The starting design was a 120-residue nanobody, modelled with all three of its binding loops against a Gfo/Idh/MocA family oxidoreductase from Bacillales (possibly a single domain of it). Every structure and outcome here is a prediction, and nothing was measured.

Target: MLTIAFIGFGKSVVNYHLPYIERRSNIRVKSIFRREEDRIGDTDRENWYPSIHFTTTLQDVLQDSEIDLIVVSTHVDSHAHYAKLALKAGKHVLVEKPFTSLVEEAEEIFAIAKEKNLIAMSNQNRRYALENRVV

Starting nanobody: QVQLQESGGGLVQPGGSLRLSCAASGSILLILISGWYRQTPGNQRELVATIYLGGSTEYADSLKGRFTISRENAENTVYLQMNSLKPEDTAIYYCKYGIITSSRMLIDYWGQGTQVTVSS

Co-folded model of the target and the binder:
Amino acid sequence: MLTIAFIGFGKSVVNYHLPYIERRSNIRVKSIFRREEDRIGDTDRENWYPSIHFTTTLQDVLQDSEIDLIVVSTHVDSHAHYAKLALKAGKHVLVEKPFTSLVEEAEEIFAIAKEKNLIAMSNQNRRYALENRVV
Amino acid sequence: QVQLQESGGGLVQPGGSLRLSCAASGSILLILISGWYRQTPGNQRELVATIYLGGSTEYADSLKGRFTISRENAENTVYLQMNSLKPEDTAIYYCKYGIITSSRMLIDYWGQGTQVTVSS
């Protein structure tokens, strides 16, 4: 069983990630973290997924030993912050496009991933991902 | 496109061992699930073993203790160690990867297969 959590609950999670994951019996989404401000006037969509634990407490995701992979699906300004936290918690991380705002942020993420023998990836394609993610 | 290359098949005597490998190449973002299947003449492919990104493994009940799946993350390669081989293990062995690509969330790819023959 592969266990995934999301940091962020935007349109890409609902439209492109969850529909494909739900078709598989050997992958699950356990938790989705949202900031409290992002839930204002926007909680009805959470009811579509009764088996997913929606939380505003980030440590529910980071400290859960069952979670293998964290997908960061937030605004770009927070990508590096959440990616580093996921890696420091011993989780593989996939960051939705764009990977980071700054080159220095990307370098920090890859350094932590290398030190911990973890994967840090962007779903941003060929131009960035293949040549750079092994550094 | 992603391509899978199996290797390590061949002819072996009963009680022998083989190590299959499956290397993935191409436009790969992330490999979430890898596995081995086998097919005997006249039958459907059956699951042998699965390894997940988090390192957990699952095996077909009939193969417990004889076969071990493992993964080399740096090389996008999955292995099947087969010990104490029996004539009934004679089959074509296929690897299967569930991969996130840049254009789609999760796509399955199959290898072309490698023959394992255990002499009777």
């Amino acid at each position: 069983m592969l266990t995934i959590a999301f940091i962020g609950f935007g349109k890409s999670v609902v439209n492109y990630h969850l529909p494909y994951i739900e078709r598989r019996s050997n992958i699950r989404v356990k938790s989705i973290f949202r900031r409290e401000e992002d839930r204002i006037g926007d909680t009805d969509r959470e009811n579509w997924y009764p088996s997913i634990h929606f939380t505003t407490t980030l440590q529910d995701v980071l400290q859960d030993s069952e979670i293998d992979l964290i997908v960061v699906s937030t605004h770009v300004d927070s990508h590096a912050h959440y990616a580093k936290l996921a890696l420091k918690a011993g989780k593989h991380v996939l960051v939705e496009k764009p990977f980071t705002s700054l080159v220095e942020e990307a370098e920090e993420i890859f350094a932590i991933a290398k030190e911990k023998n973890l994967i840090a990836m962007s779903n941003q394609n060929r131009r960035y991902a293949l040549e750079n993610r092994v550094v | 496109q992603v391509q899978l290359q199996e290797s390590g098949g061949g002819l072996v005597q009963p009680g022998g061992s083989l190590r299959l490998s499956c290397a993935a190449s191409g436009s790969i973002l992330l490999i979430l699930i890898s596995g081995w299947y086998r097919q005997t003449p006249g039958n459907q492919r059956e699951l042998v073993a699965t390894i997940y990104l988090g390192g957990s493994t699952e095996y077909a009940d009939s193969l417990k203790g004889r076969f071990t799946i493992s993964r080399e993350n740096a090389e996008n390669t999955v292995y099947l160690q087969m010990n104490s081989l029996k004539p009934e293990d004679t089959a074509i062995y296929y690897c299967k990867y569930g991969i996130i690509t840049s254009s789609r969330m999760l796509i399955d790819y199959w290898g072309q297969g490698t023959q394992v023959t255990v002499s009777s």

Numbering runs sequentially along each chain. In CDR1, L29, L30, L32 and I33 rested on target N123, I119, L2 and I27, respectively. In CDR2, Y52 and E58 met the target's N-terminus, while L53 nestled against target L69, H92 and I119. In CDR3, M105 lay on target Y20, and L106 leaned on target R24, which also formed a salt bridge with binder D108. Each candidate was built from the best design so far, the parent, and compared with it.

L53R, in CDR2, ranked far lower than the starting design. The candidate could not be placed reliably, so its contacts were unknown. Leucine had occupied a largely nonpolar patch, where burying arginine's charge would probably be costly.

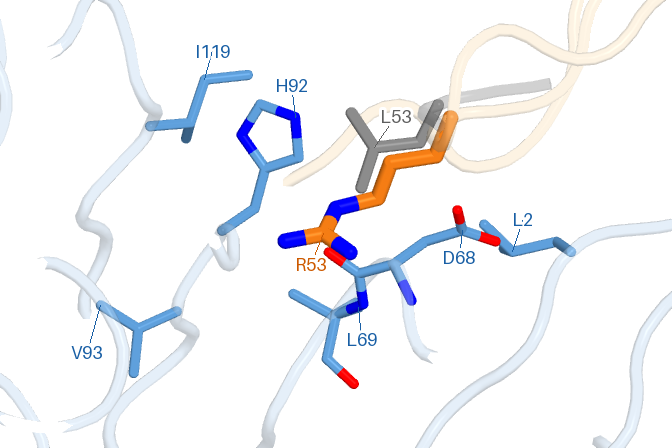
L53R overlaid on the parent's pose near target L69, H92 and I119, with the old side chain gray, the new one orange and target residues blue. The close-ups each come from a single predicted structure, whose polar contacts are dashed; the description keeps to bonds found in a majority of the models.

L106K, in CDR3, underperformed badly in silico and also gave no trustworthy pose. Lysine put a positive charge where leucine had lain against target R24, making repulsion a plausible cause.

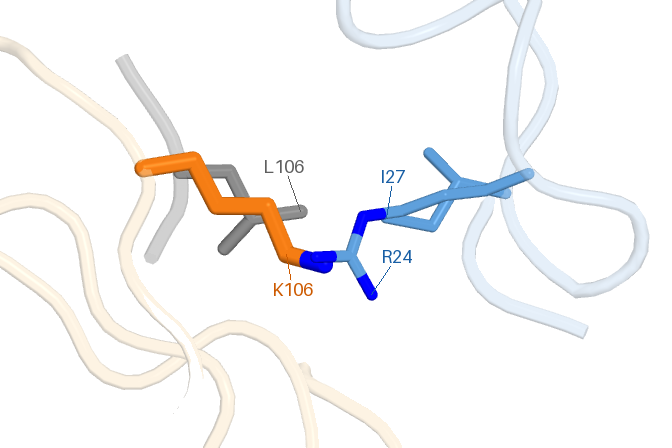
L106K overlaid on the parent's pose beside target R24 and I27.

M105P came out ahead in the prediction and became the parent. Methionine and proline both rested on target Y20, so the contacts did not explain the gain. Proline restricts the backbone and may have helped hold CDR3 in a suitable shape.

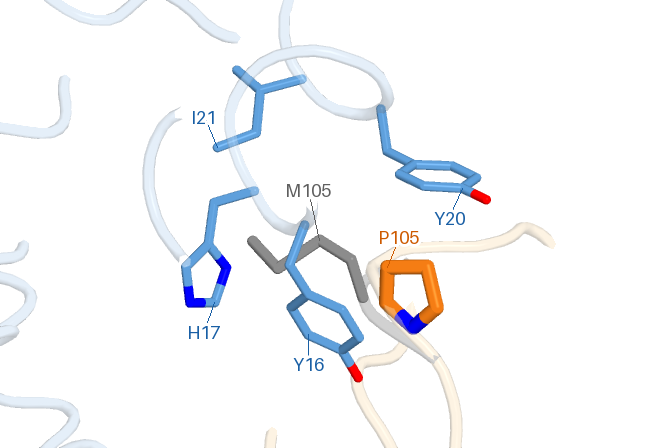
M105P with target Y16, H17, Y20 and I21.

S102E+P105G ranked lower. Glutamate only grazed target K97 and N123, much as serine had grazed N123, while glycine gave up proline's packing on target Y20. The pose shifted, and binder I100 settled on target L94. Lost packing or a looser CDR3 could have been responsible, as could the new charge.

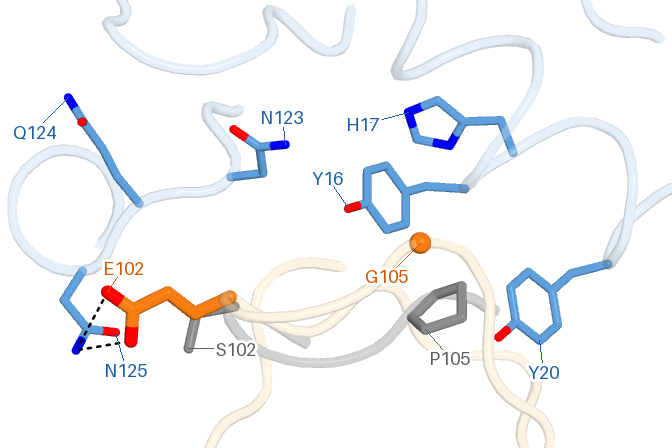
S102E+P105G near target Y16, H17, Y20 and N123.

L29S+L106T was predicted to destabilize the complex. Serine merely brushed target M121 and N123, and threonine merely brushed target R24, where the leucines had fitted closely. Other binder residues gained packing, though Y52 lost target L2. Small polar side chains probably covered these surfaces too poorly, but their separate effects were unknown.

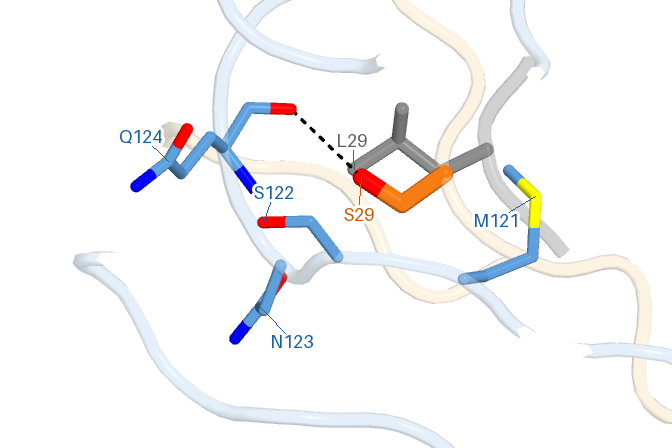
L29S beside target M121, S122 and N123.

G98A+L106I outperformed the parent in silico, and both substitutions were kept. Alanine added a light touch on target R24, where glycine had made no lasting contact, and isoleucine preserved leucine's packing on that arginine. Either might have steadied CDR3, since alanine and β-branched isoleucine allow less backbone freedom than the residues they replaced.

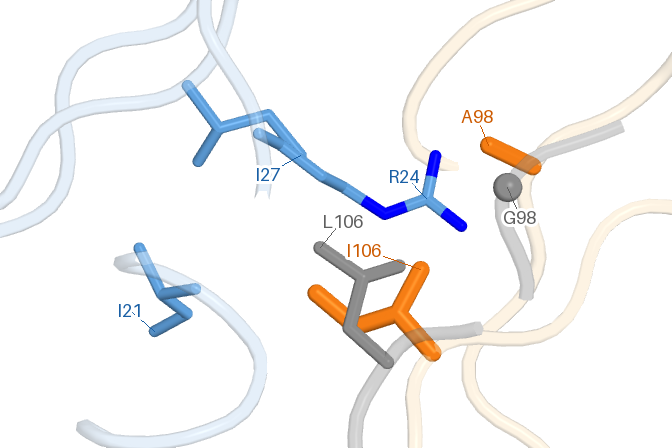
G98A+L106I with target I21, R24 and I27.

S103G+R104F ranked higher and was carried forward. Binder R104 had only skimmed target Y16, whereas phenylalanine lay against target S12, Y16, H17 and Y20, a ring-rich surface suited to an aromatic partner. Glycine lightly touched target N123, which serine had not, and may have helped the loop turn. The new packing was an appealing explanation, although this pair could not assign the credit.

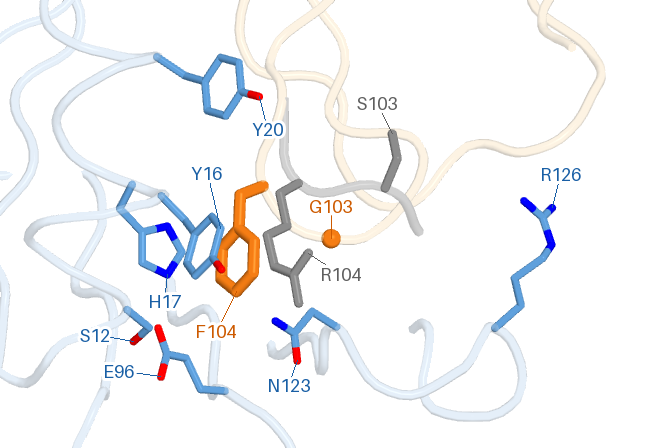
S103G+R104F among target S12, Y16, H17, Y20 and N123.

With G54L, the design came out far behind in the prediction. Leucine pressed on target D68 and H92, which glycine had hardly touched, but neighboring binder L53 lost its packing on target L69 and its backbone hydrogen bond to target H92. Despite gains elsewhere, the added bulk seemed to unseat this part of CDR2.

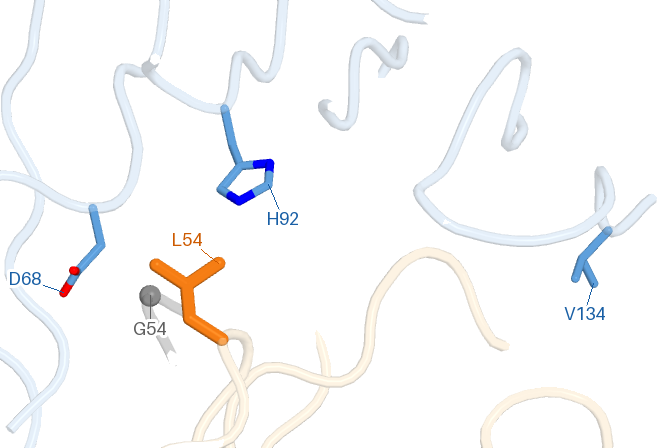
G54L near target D68, H92 and V134.

G55W+F104Q underperformed in silico. Neither glycine nor tryptophan at CDR2 position 55 engaged the target consistently. Glutamine reduced phenylalanine's broad contact to a faint touch on target Y16, and binder I106 lost a backbone hydrogen bond to target R24. This fitted a preference for a ring at 104, without excluding a cost from the tryptophan.

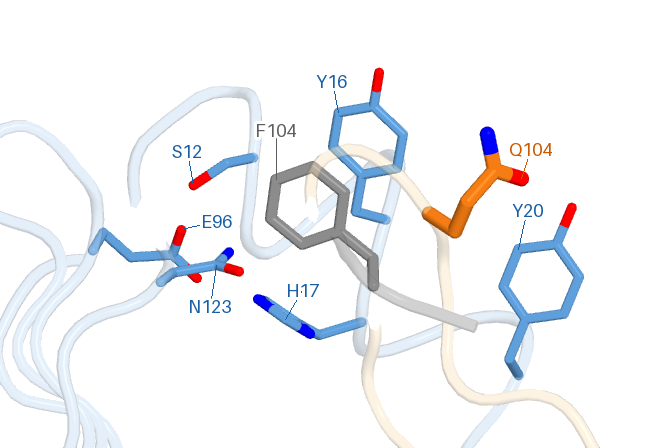
F104Q with target S12, Y16, H17 and Y20.

S56I+I100Y ranked about level with the parent, which was retained. In CDR3, tyrosine hydrogen-bonded to target H17 and lay against H17 and L94, where isoleucine had only grazed L94. In CDR2, position 56 lost its slight contact with target M1. The pose moved, and binder L53 and E58 lost their hydrogen bonds, so gains and losses may have cancelled.

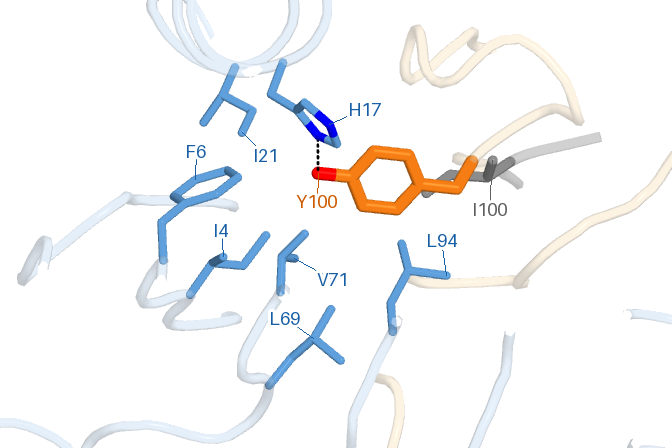
I100Y among target H17, I21 and L94.

T101G was predicted to stabilize the complex and joined the parent. Neither residue held a target contact, suggesting an indirect effect through the shape of CDR3. Binder F104 traded target S12 and Y20 for E96 and N123, and binder L29 reached target L94. Glycine's flexibility may have permitted that rearrangement.

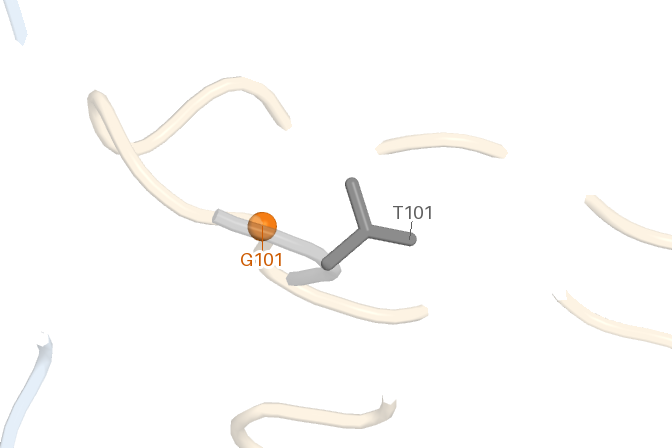
T101G, with no target residue close enough to draw.

L29V+L53M came out behind in the prediction. The shorter valine kept target N123 but no longer reached L94 or M121. Methionine preserved leucine's contacts at 53 and added target L2, while binder F104 slid back to its earlier partners. Lost reach in CDR1 was one likely cost, though neither substitution was tested alone.

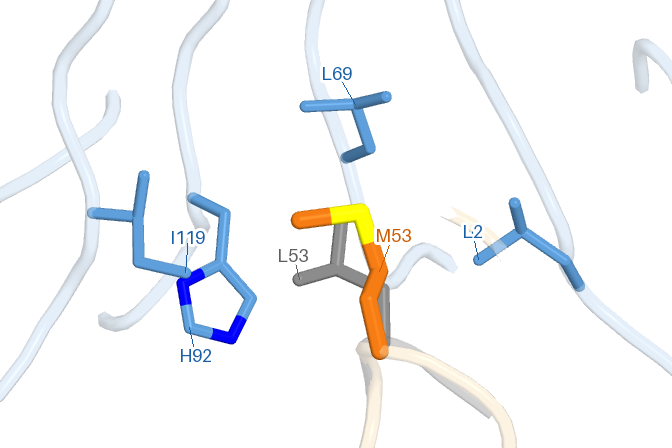
L53M with target L2, L69, H92 and I119.

I107V, which trimmed one carbon from a CDR3 side chain, ranked lower. Both residues made only glancing contact with target R24, leaving the result unexplained by the interface.

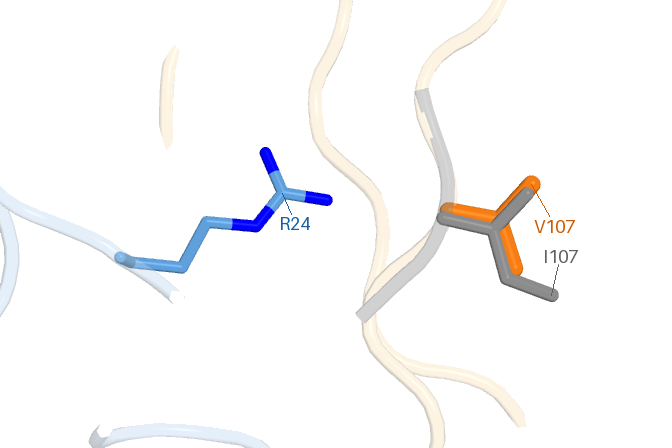
I107V beside target R24.

The S102N candidate underperformed in silico. Asparagine brushed target N123, as serine had, and also Q124. Farther away, binder L29 lost target L94, and binder L53 lost its backbone hydrogen bond to target H92. A change at the rim may thus have disturbed how the other loops sat.

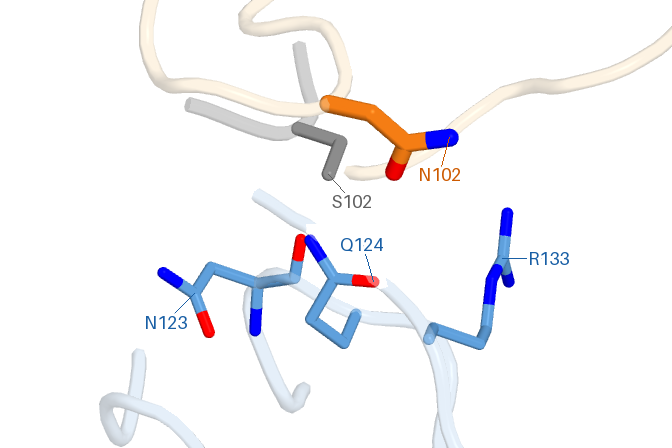
S102N near target N123, Q124 and R133.

I100T+D108Y was predicted to destabilize the complex substantially. Tyrosine lay against target R24 but could not reproduce aspartate's salt bridge, and threonine dropped isoleucine's light contacts with target H17 and L94. The pose shifted, with binder L29 leaving target L94 and M121. Losing the charge pair was a plausible cause, though both substitutions could have contributed.

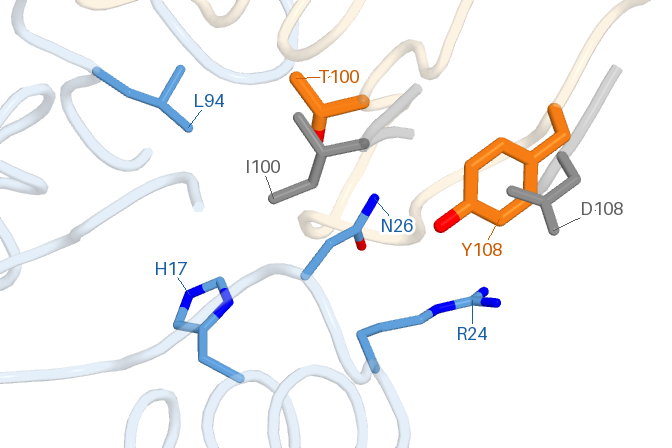
I100T+D108Y with target H17, R24, N26 and L94.

Y52W+P105Y ranked far lower. Tryptophan stayed against target M1 and L2, but exchanged tyrosine's hydrogen bond to the target backbone at M1 for one at N26, on which it no longer packed. Tyrosine at 105 met target Y20 just as proline had. These modest changes did not account for so large a drop, which may have reflected extra bulk or lost loop rigidity.

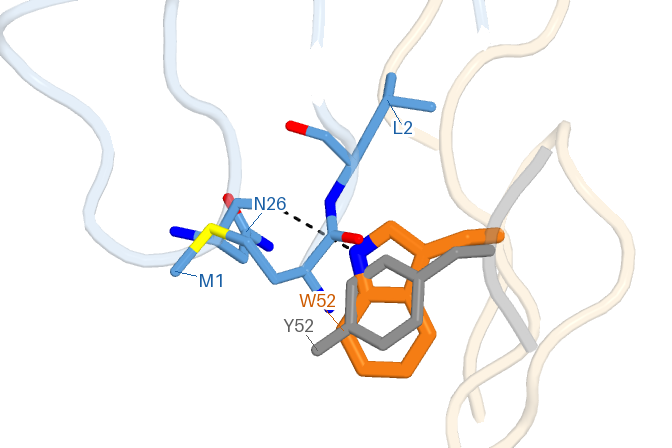
Y52W beside target M1, L2 and N26.

L53I fell behind the parent in the prediction. Isoleucine kept the packing and backbone hydrogen bond with target H92 but lost target L69, and binder L29 slipped off target L94. Because the two side chains are isomers, the site appeared sensitive to shape as well as hydrophobicity.

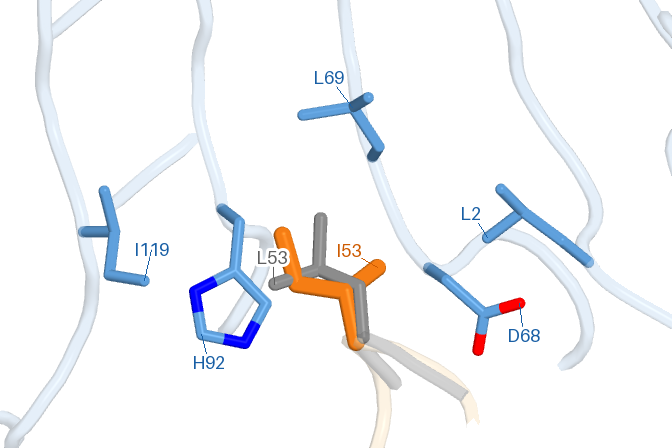
L53I among target L2, L69, H92 and I119.

The best design overall carried G98A+T101G+S103G+R104F+M105P+L106I, all in CDR3. It ranked far higher than the starting nanobody, and its interface was predicted with confidence.

Final nanobody: QVQLQESGGGLVQPGGSLRLSCAASGSILLILISGWYRQTPGNQRELVATIYLGGSTEYADSLKGRFTISRENAENTVYLQMNSLKPEDTAIYYCKYAIIGSGFPIIDYWGQGTQVTVSS

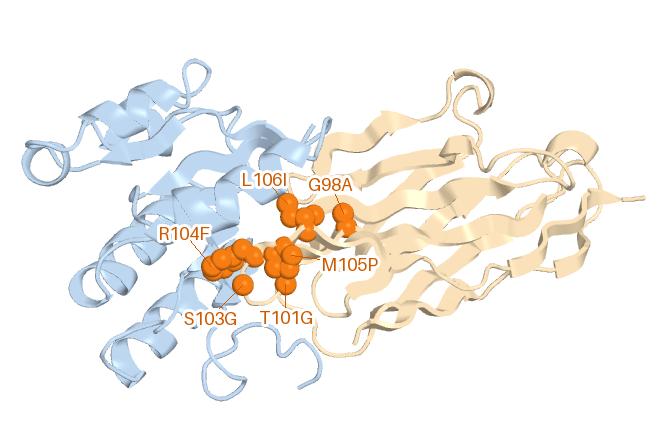
The final complex, with the target pale blue, the binder pale orange and side chains that differ from the start as orange spheres.

Against this target, the predictions favored a largely hydrophobic binder face with a few well-placed polar contacts. In CDR1, that meant a side chain with the reach of L29, spanning target L94, M121 and N123. In CDR2, it meant leucine at 53 against target L69 and H92, glycine beside it at 54, and Y52 and E58 hydrogen-bonding to the backbone of target M1.

The favored CDR3 placed aromatic F104 against target Y16, H17 and L94, compact P105 on target Y20, and nonpolar I106 and acidic D108 around target R24. Glycine at 101 helped without contacting the target. The preferences at binder positions 29, 52, 104 and 108 rested on paired substitutions and were less certain, and E58 was never varied.

The predictions argued most clearly against positive charge at binder positions 53 or 106 and bulk at 54. They also disfavored candidates that traded nonpolar packing for polar side chains or gave up the salt bridge, and even the conservative L53I, S102N and I107V each carried a computed cost.